Substitutions in a nanobody against a Peptidase M60 domain-containing protein

The target was a Peptidase M60 domain-containing protein from Sphingobacteriaceae, possibly a single domain of it: MTANNSWPKLTTYFQKNIADRNFNLGDNDLKMIMFHQLWLGFGDDFYIKLSKTTRENRPAVSTDAEKMRYFMLSACQIAQKDLSDFFRKWGFKVDESVYTAIADLNLPAPMQDLTTLRD

The starting binder was a nanobody, numbered here sequentially along its chain: QLQLVESGGGLVQAGGSMRLSCAASGSVSNYIYGWHRQAPGKQRELVAAILFKRKEYDDSVKGRFTISRDNTKNTVYLQMNSLKVEDTAVYYCARLRAFVGESDYWGQGTQVTVSS

This is the structural model for those sequences.
């Protein structure tokens, strides 16, 4: 039995066409589900590593766009996977240069579709 | 405005145990909560985080510390076992943002002192 009552919200959200999804406008529950799927996919130190990376690198990010770019690139580097498909399926609304920067990391795609992960 | 209040800190001998509590003025479910610590002269560091059923720990505390929460009491806990002198720090409860490792609400902190 899951402690998360938000999985039905994910189902409703993913019924939209990808073009109609807007993660940036999603409520807290959707944002927490997105992050939870990364935890399910990549293990029990993903957020600790993100916190350490941010503390050590002290990124000069202030806008939501800058924070999203930083997160998307950091998540790929921590996971050692190209998460572009995951972010596009979630409807991340970012400048396409973010996806170019991800591709330049030359990382493999995940072995599974993380958007399908549930617990 | 969410308020977080830590309690349970104090003086303990090395090898001992201690449980910290973080009472929230609102719901603790569906948010990332974490315990940070700051030793003298050091930067504040995240040592444990919880979201839903998932728990994460810094390597320095794995196997010794356990984060948990009681959604009915709006409280987050940190059980600390096998304490070491290097665990001496001010411990802060925080509600964390998913991105960039920042927190949007912090408690005032509780001192934990581990004597040899």
């Amino acid at each position: 039995m899951t402690a998360n009552n938000s999985w039905p919200k994910l189902t409703t959200y993913f019924q939209k066409n990808i073009a109609d999804r807007n993660f940036n406008l999603g409520d807290n529950d959707l944002k927490m589900i997105m992050f939870h799927q990364l935890w399910l996919g990549f293990g029990d130190d993903f957020y600790i590593k993100l916190s350490k990376t941010t503390r050590e690198n002290r990124p000069a990010v202030s806008t939501d766009a800058e924070k999203m770019r930083y997160f998307m690139l950091s998540a790929c580097q921590i996971a050692q996977k190209d998460l572009s498909d995951f972010f596009r399926k979630w409807g991340f609304k970012v400048d396409e240069s973010v996806y170019t920067a991800i591709a330049d990391l030359n990382l493999p795609a995940p072995m599974q579709d993380l958007t399908t992960l549930r617990d | 405005q969410l308020q977080l209040v830590e309690s349970g800190g104090g003086l303990v001998q090395a090898g001992g145990s201690m449980r910290l509590s973080c009472a929230a003025s609102g719901s603790v479910s569906n948010y990332i909560y974490g315990w940070h610590r700051q030793a003298p002269g050091k930067q504040r560091e995240l040592v444990a985080a919880i979201l839903f059923k998932r728990k994460e720990y810094d390597d320095s505390v794995k196997g010794r510390f356990t984060i948990s929460r009681d959604n009915t009491k709006n409280t987050v806990y940190l059980q600390m076992n096998s304490l070491k002198v290097e665990d001496t720090a001010v411990y802060y409860c925080a509600r964390l943002r998913a991105f960039v490792g920042e927190s949007d609400y912090w408690g005032q902190g509780t001192q934990v002192t581990v004597s040899s």

All structures and outcomes below were computed predictions, and none was confirmed by experiment.

The first design put phenylalanine in place of Tyr31 in the binder's CDR1, and predicted binding went up relative to the start. Tyrosine had packed against target Asn28, which phenylalanine only grazed. Elsewhere, binder Ile32 and Ala49 gained contact with target Trp39, and Ala49 with target Tyr47, while framework contacts with target Ser51 and Arg55 disappeared. The benefit may have come from this resettling around the aromatic residues. This design became the current lead.

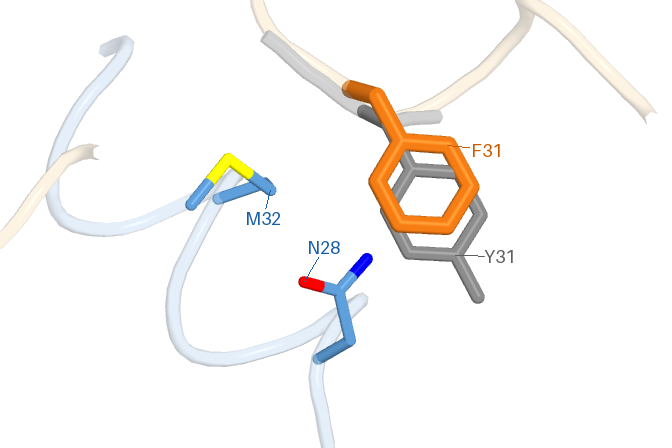
Phenylalanine (orange) in place of binder Tyr31 (gray), with target Asn28 and Met32 in blue. These views use one predicted model apiece and draw its polar contacts as dashes; the text goes by what most predictions agree on, which may be fewer bonds.

The binder bearing methionine in place of Ala49, in CDR2, was predicted to engage the target less tightly than the current lead. Methionine kept alanine's contacts with target Trp39 and Tyr47 and also reached Ile48. However, binder Leu46 lost target Tyr47 and Ile48, and binder Ile32 lost Trp39. The longer side chain probably displaced neighbours that already covered this surface.

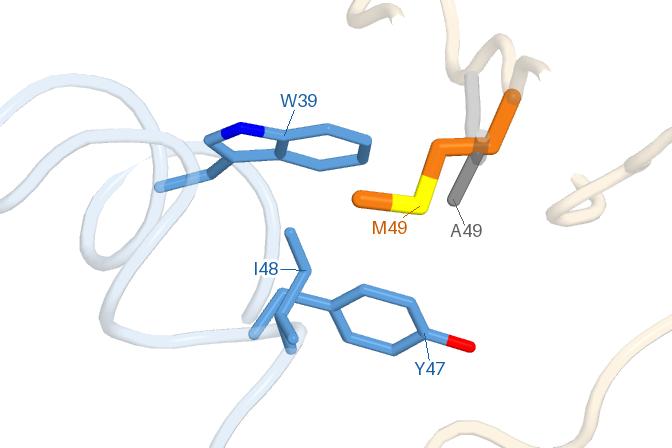
Methionine in place of binder Ala49, with target Trp39, Tyr47 and Ile48.

As for the design with tryptophan in place of Asp104, in CDR3, it bound worse in the prediction. Aspartate had formed a salt bridge with target Arg55, whereas tryptophan lay against target Tyr47. The new aromatic contact apparently did not repay the loss of the charge pair, although several other contacts shifted too.

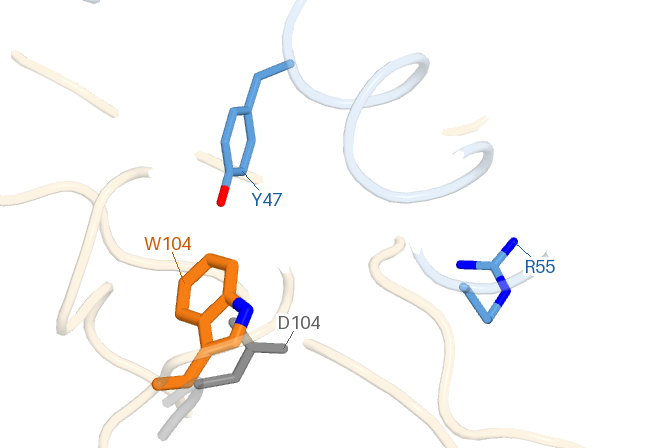
Tryptophan in place of binder Asp104, with target Tyr47 and Arg55.

Next came glycine in place of Phe99, in CDR3, and the prediction was reduced binding. The ring had rested among target Lys31, Met34, Phe35 and Phe71, while glycine made only glancing contact with target Phe23, Lys31 and Phe35. Removing the side chain likely left a largely hydrophobic patch unfilled, and may also have loosened the loop.

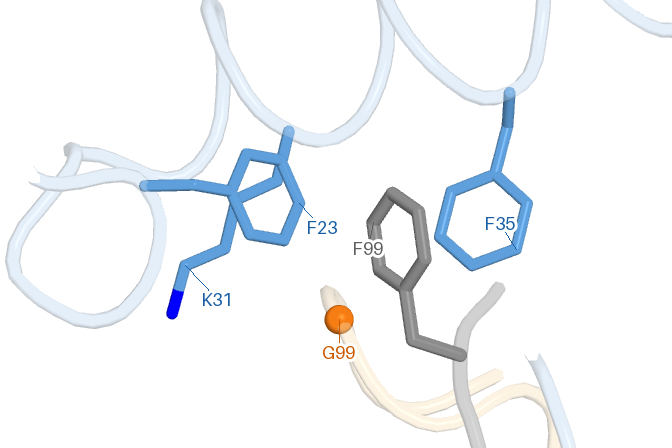
Glycine in place of binder Phe99, with the old binder laid onto the new pose beside target Phe23, Lys31 and Phe35.

Carrying asparagine in place of Arg97 and serine in place of Gly101, both in CDR3, the binder improved on the current lead in predicted binding. Arg97 had made a backbone hydrogen bond to target Tyr47, but its positive charge sat near target Arg55. The neutral asparagine only brushed target Lys67. Gly101 had scarcely met that lysine, and serine packed against target Tyr47, Leu50 and Ser51. This comparison alone could not divide the credit, and both substitutions passed into the new lead.

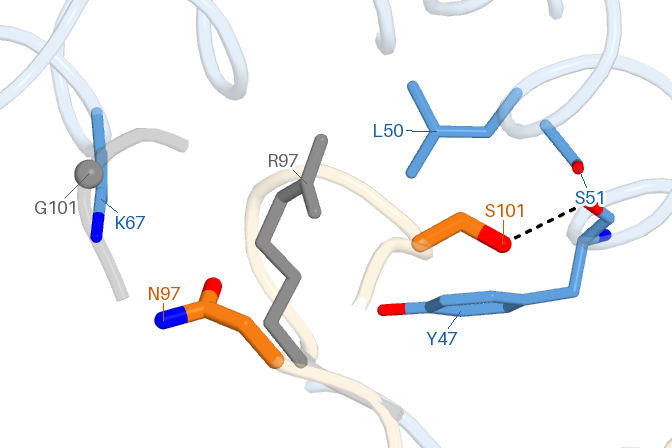
Asparagine and serine in place of binder Arg97 and Gly101, with the old binder laid onto the new pose beside target Tyr47, Leu50, Ser51 and Lys67.

With glycine back in place of Ser101, predicted binding rose above that of the current lead. Serine's packing against target Tyr47, Leu50 and Ser51 gave way to a hydrogen bond from the glycine backbone to Ser51, perhaps because the loop could lie closer to the helix. This design became the current lead. It also isolated Asn97 as the useful half of the preceding pair, plausibly through relief of charge repulsion.

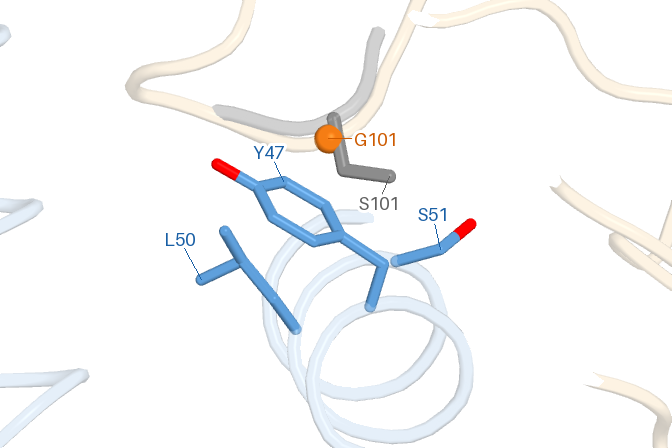
Glycine in place of binder Ser101, with target Tyr47, Leu50 and Ser51.

The binder with phenylalanine in place of Arg54, in CDR2, was modelled as holding the target far less tightly than the current lead. Arginine had lain along target His36, Trp39 and Leu40 and hydrogen bonded to the backbone of Trp39 and Gly43. Phenylalanine touched target Trp39, Asp44 and Ile48 but could donate no such bonds, and binder Leu51 lost target His36. The site seemed to need arginine's combination of a long stem and a polar tip.

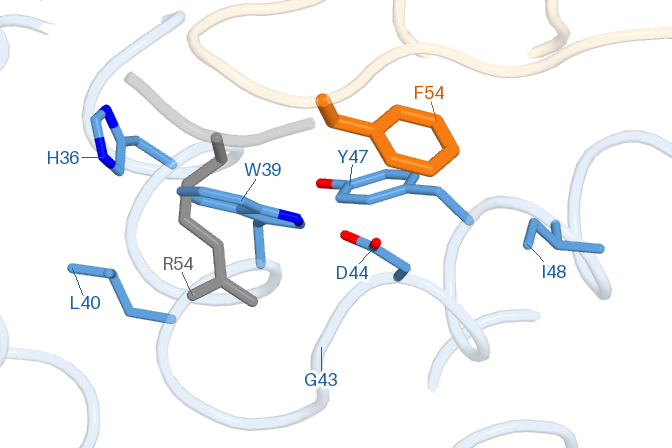
Phenylalanine in place of binder Arg54, with target residues including His36, Trp39, Leu40, Gly43 and Asp44.

The design with glutamate in place of Tyr57, in CDR2, was expected to bind about the same, and the lead was unchanged. Both side chains merely skimmed target Asp44 and Ile48, which probably explains why so different a chemistry mattered so little.

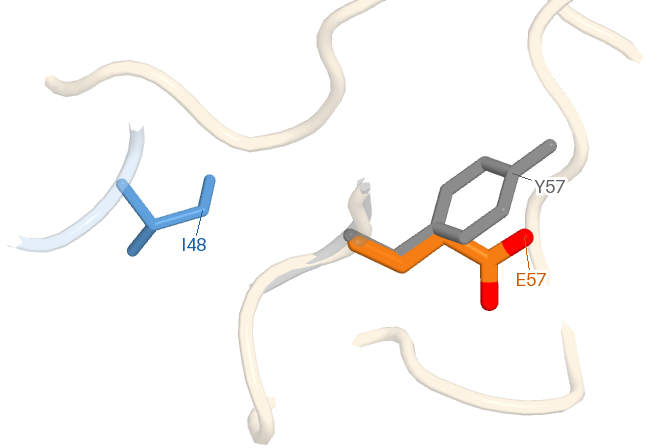
Glutamate in place of binder Tyr57, with target Ile48.

For threonine in place of Glu56, also in CDR2, the prediction was weaker binding. Glutamate had hydrogen bonded to target Trp39 and to the backbone of Phe46, Tyr47 and Ile48, at the start of a helix, where exposed amide groups welcome a negative charge. Threonine still touched Trp39 and bonded to the backbone of target Asp44, but it was presumably too short, and lacked the charge, to cap the helix. Binder Arg54 also lost its bond to target Gly43.

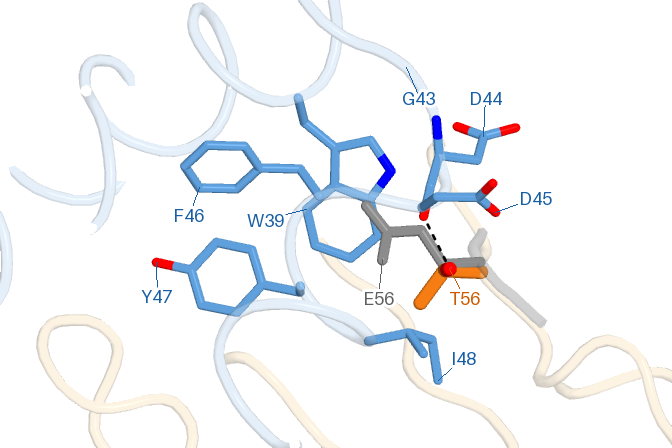
Threonine in place of binder Glu56, with target Trp39 and Gly43 through Ile48.

Carrying histidine in place of Val100, in CDR3, the binder was essentially unchanged in predicted binding, so the lead kept valine. The backbone hydrogen bond to target Thr54 and the contact with target Tyr70 survived. Histidine gave up valine's packing against target Lys67 for packing against Thr54 and Val61, apparently an even trade.

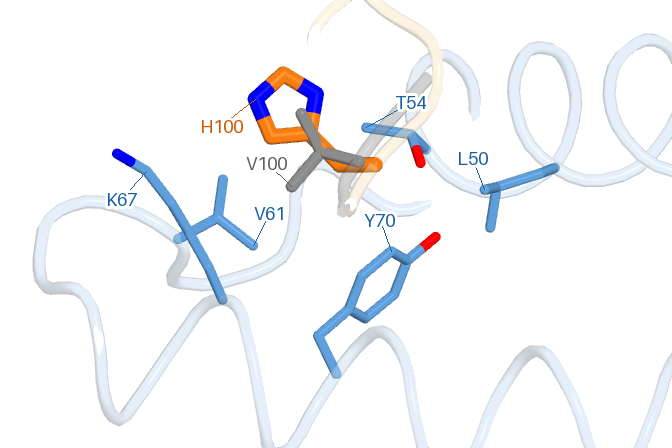
Histidine in place of binder Val100, with target Leu50, Thr54, Val61, Lys67 and Tyr70.

Serine in place of Phe99 sent predicted binding far below that of the current lead. In this lead, the ring had nestled among target Phe23, Phe35, Lys67, Met68 and Phe71. Serine offered only a hydrogen bond to target Lys31, and binder Val100 lost target Tyr70. As with glycine, the likely cost was an uncovered hydrophobic patch, for which a polar contact was poor compensation.

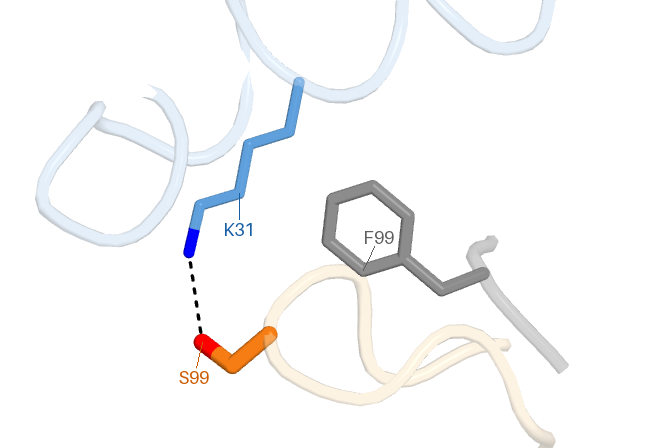
Serine in place of binder Phe99, with the old binder laid onto the new pose beside target Lys31.

The binder bearing asparagine in place of Val100 was predicted to engage the target less tightly than the current lead. Asparagine kept the backbone bond to target Thr54 and packed against Thr54 and Tyr70, but neither it nor binder Phe99 retained contact with target Lys67. Histidine had left that lysine without penalty, so the difference may have lain in the disturbance to Phe99, or in a small amide packing less well than a ring.

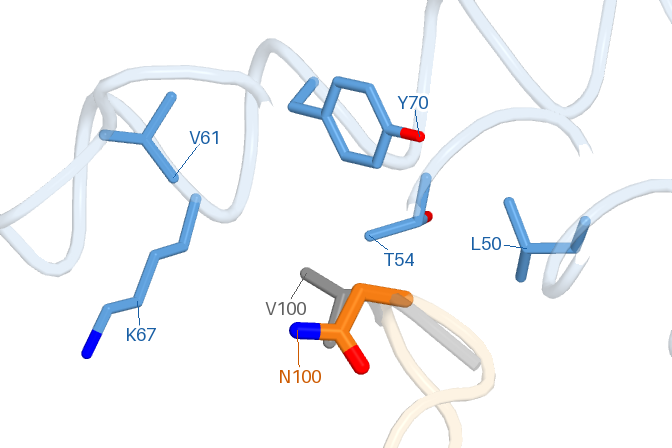
Asparagine in place of binder Val100, with target Leu50, Thr54, Val61, Lys67 and Tyr70.

As for leucine in place of Val100, that design bound about as well as the current lead in the prediction and was not carried forward. Leucine reproduced valine's backbone bond to target Thr54 and its packing against Lys67 and Tyr70. There seemed to be room for a larger aliphatic side chain, but no reward for it.

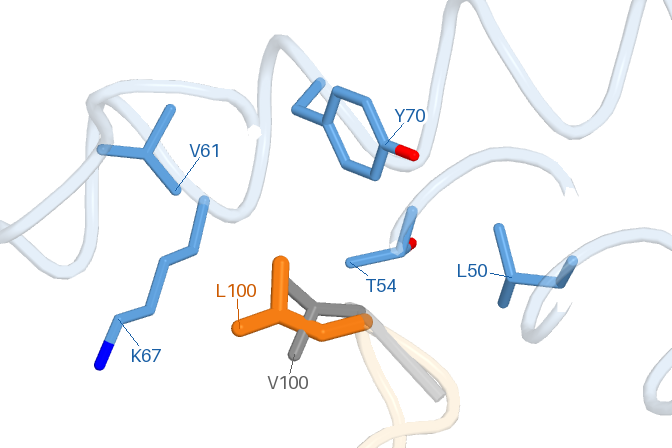
Leucine in place of binder Val100, with target Leu50, Thr54, Val61, Lys67 and Tyr70.

Another design combined leucine in place of Ile32, in CDR1, with leucine in place of Ala98, in CDR3, and the prediction was sharply reduced binding. Leu32 touched target Trp39 and Tyr47, as isoleucine had. Ala98 had rested on target Phe35, with its backbone bonded to target Tyr47. Leu98 extended its packing to target Lys31 and Met32 but lost that bond, and binder Arg54 lost its bond to target Gly43. The contacts suggested crowding at position 98, although neither substitution was tested alone.

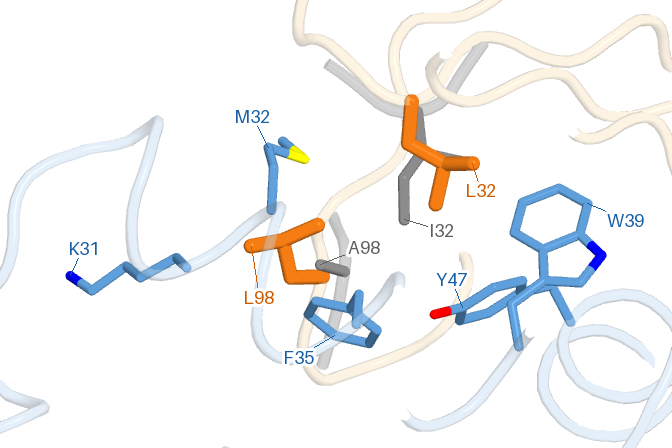
Leucines in place of binder Ile32 and Ala98, with target Lys31, Met32, Phe35, Trp39 and Tyr47.

Carrying isoleucine in place of Asp58, in CDR2, the binder stayed about level with the current lead in computed binding and did not replace it. Aspartate had hardly reached target Ile48, whereas isoleucine packed against it. The added contact was perhaps too peripheral to matter.

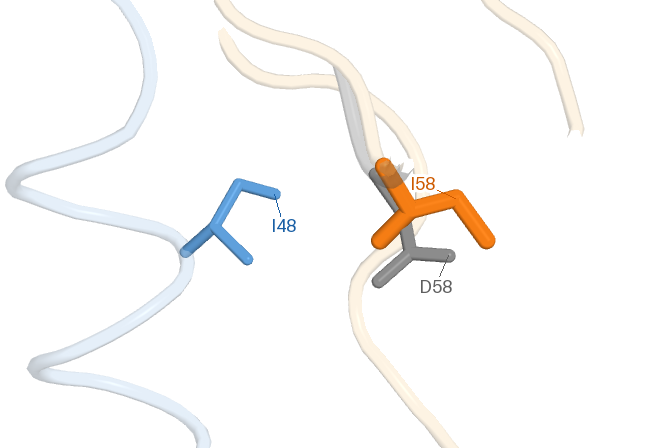
Isoleucine in place of binder Asp58, with target Ile48.

With glycine in place of Arg54, predicted binding fell far below that of the current lead. This binder could not be placed reliably on the target, so its contacts remained unknown. Glycine had no side chain to reproduce arginine's packing against target His36, Trp39 and Leu40 or its bonds to the target backbone. Together with the phenylalanine result, this suggested that Arg54 was an anchor.

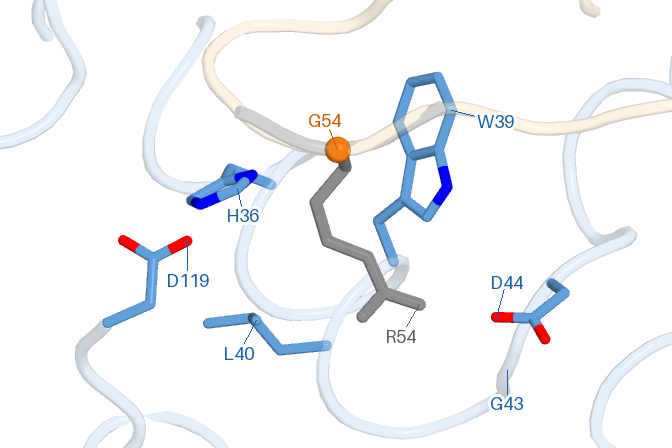
Glycine in place of binder Arg54, with the variant laid onto the earlier design's pose beside target residues including His36, Trp39, Leu40 and Gly43.

The binder bearing isoleucine in place of Ala98 was predicted to grip the target far less tightly than the current lead. Like leucine, isoleucine added target Lys31 and Met32 to alanine's contact with Phe35 and lost the backbone bond to target Tyr47. Binder Asn97 picked up a backbone bond to that tyrosine, but binder Phe99 lost target Phe35 and binder Leu51 lost target His36. Extra bulk here probably pushed other residues out of position.

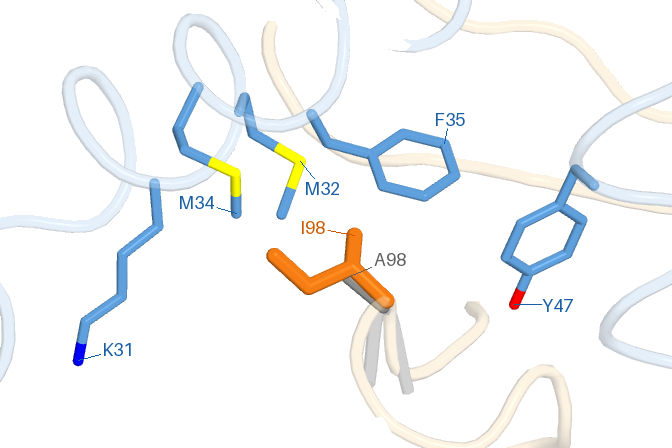
Isoleucine in place of binder Ala98, with target Lys31, Met32, Met34, Phe35 and Tyr47.

The best design overall carried phenylalanine in place of Tyr31 and asparagine in place of Arg97. It had a confidently modelled interface and was predicted to bind far better than the start. Its sequence was: QLQLVESGGGLVQAGGSMRLSCAASGSVSNFIYGWHRQAPGKQRELVAAILFKRKEYDDSVKGRFTISRDNTKNTVYLQMNSLKVEDTAVYYCARLNAFVGESDYWGQGTQVTVSS

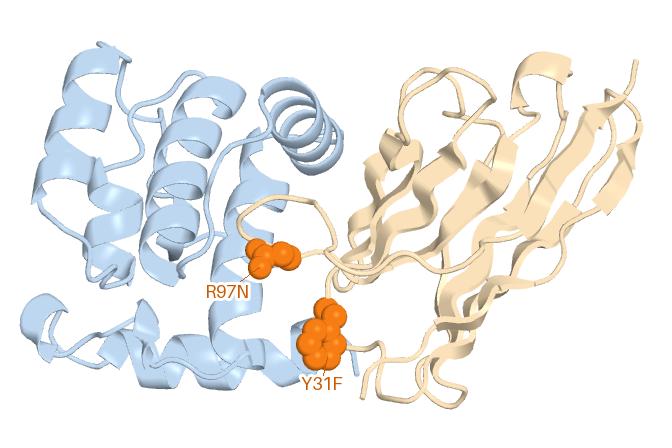
The whole final complex, with the target in pale blue, the binder in pale orange, and binder Phe31 and Asn97 as orange spheres.

The predictions favored a binder anchored by Arg54, Glu56 and Phe99. Position 54 called for a long hydrogen bond donor reaching the backbone of target Trp39 and Gly43, position 56 for a carboxylate at the helix beginning at target Phe46, and position 99 for a large hydrophobic ring among target Phe23, Phe35 and Phe71. Around these anchors, the binder did best with phenylalanine at 31, neutral asparagine at 97, alanine at 49 and 98, and glycine at 101. Position 100 accepted valine, leucine or histidine, and the substitutions tried at 57 and 58 made little difference.

The predictions argued against shortening the anchors, exchanging the polar contacts of binder Arg54 or Asp104 for aromatic packing, and placing asparagine at 100. They also disfavored arginine at binder position 97, near the target's positive charges, and extra bulk at 49 or 98, where a larger side chain gained contacts of its own while other binder residues lost theirs.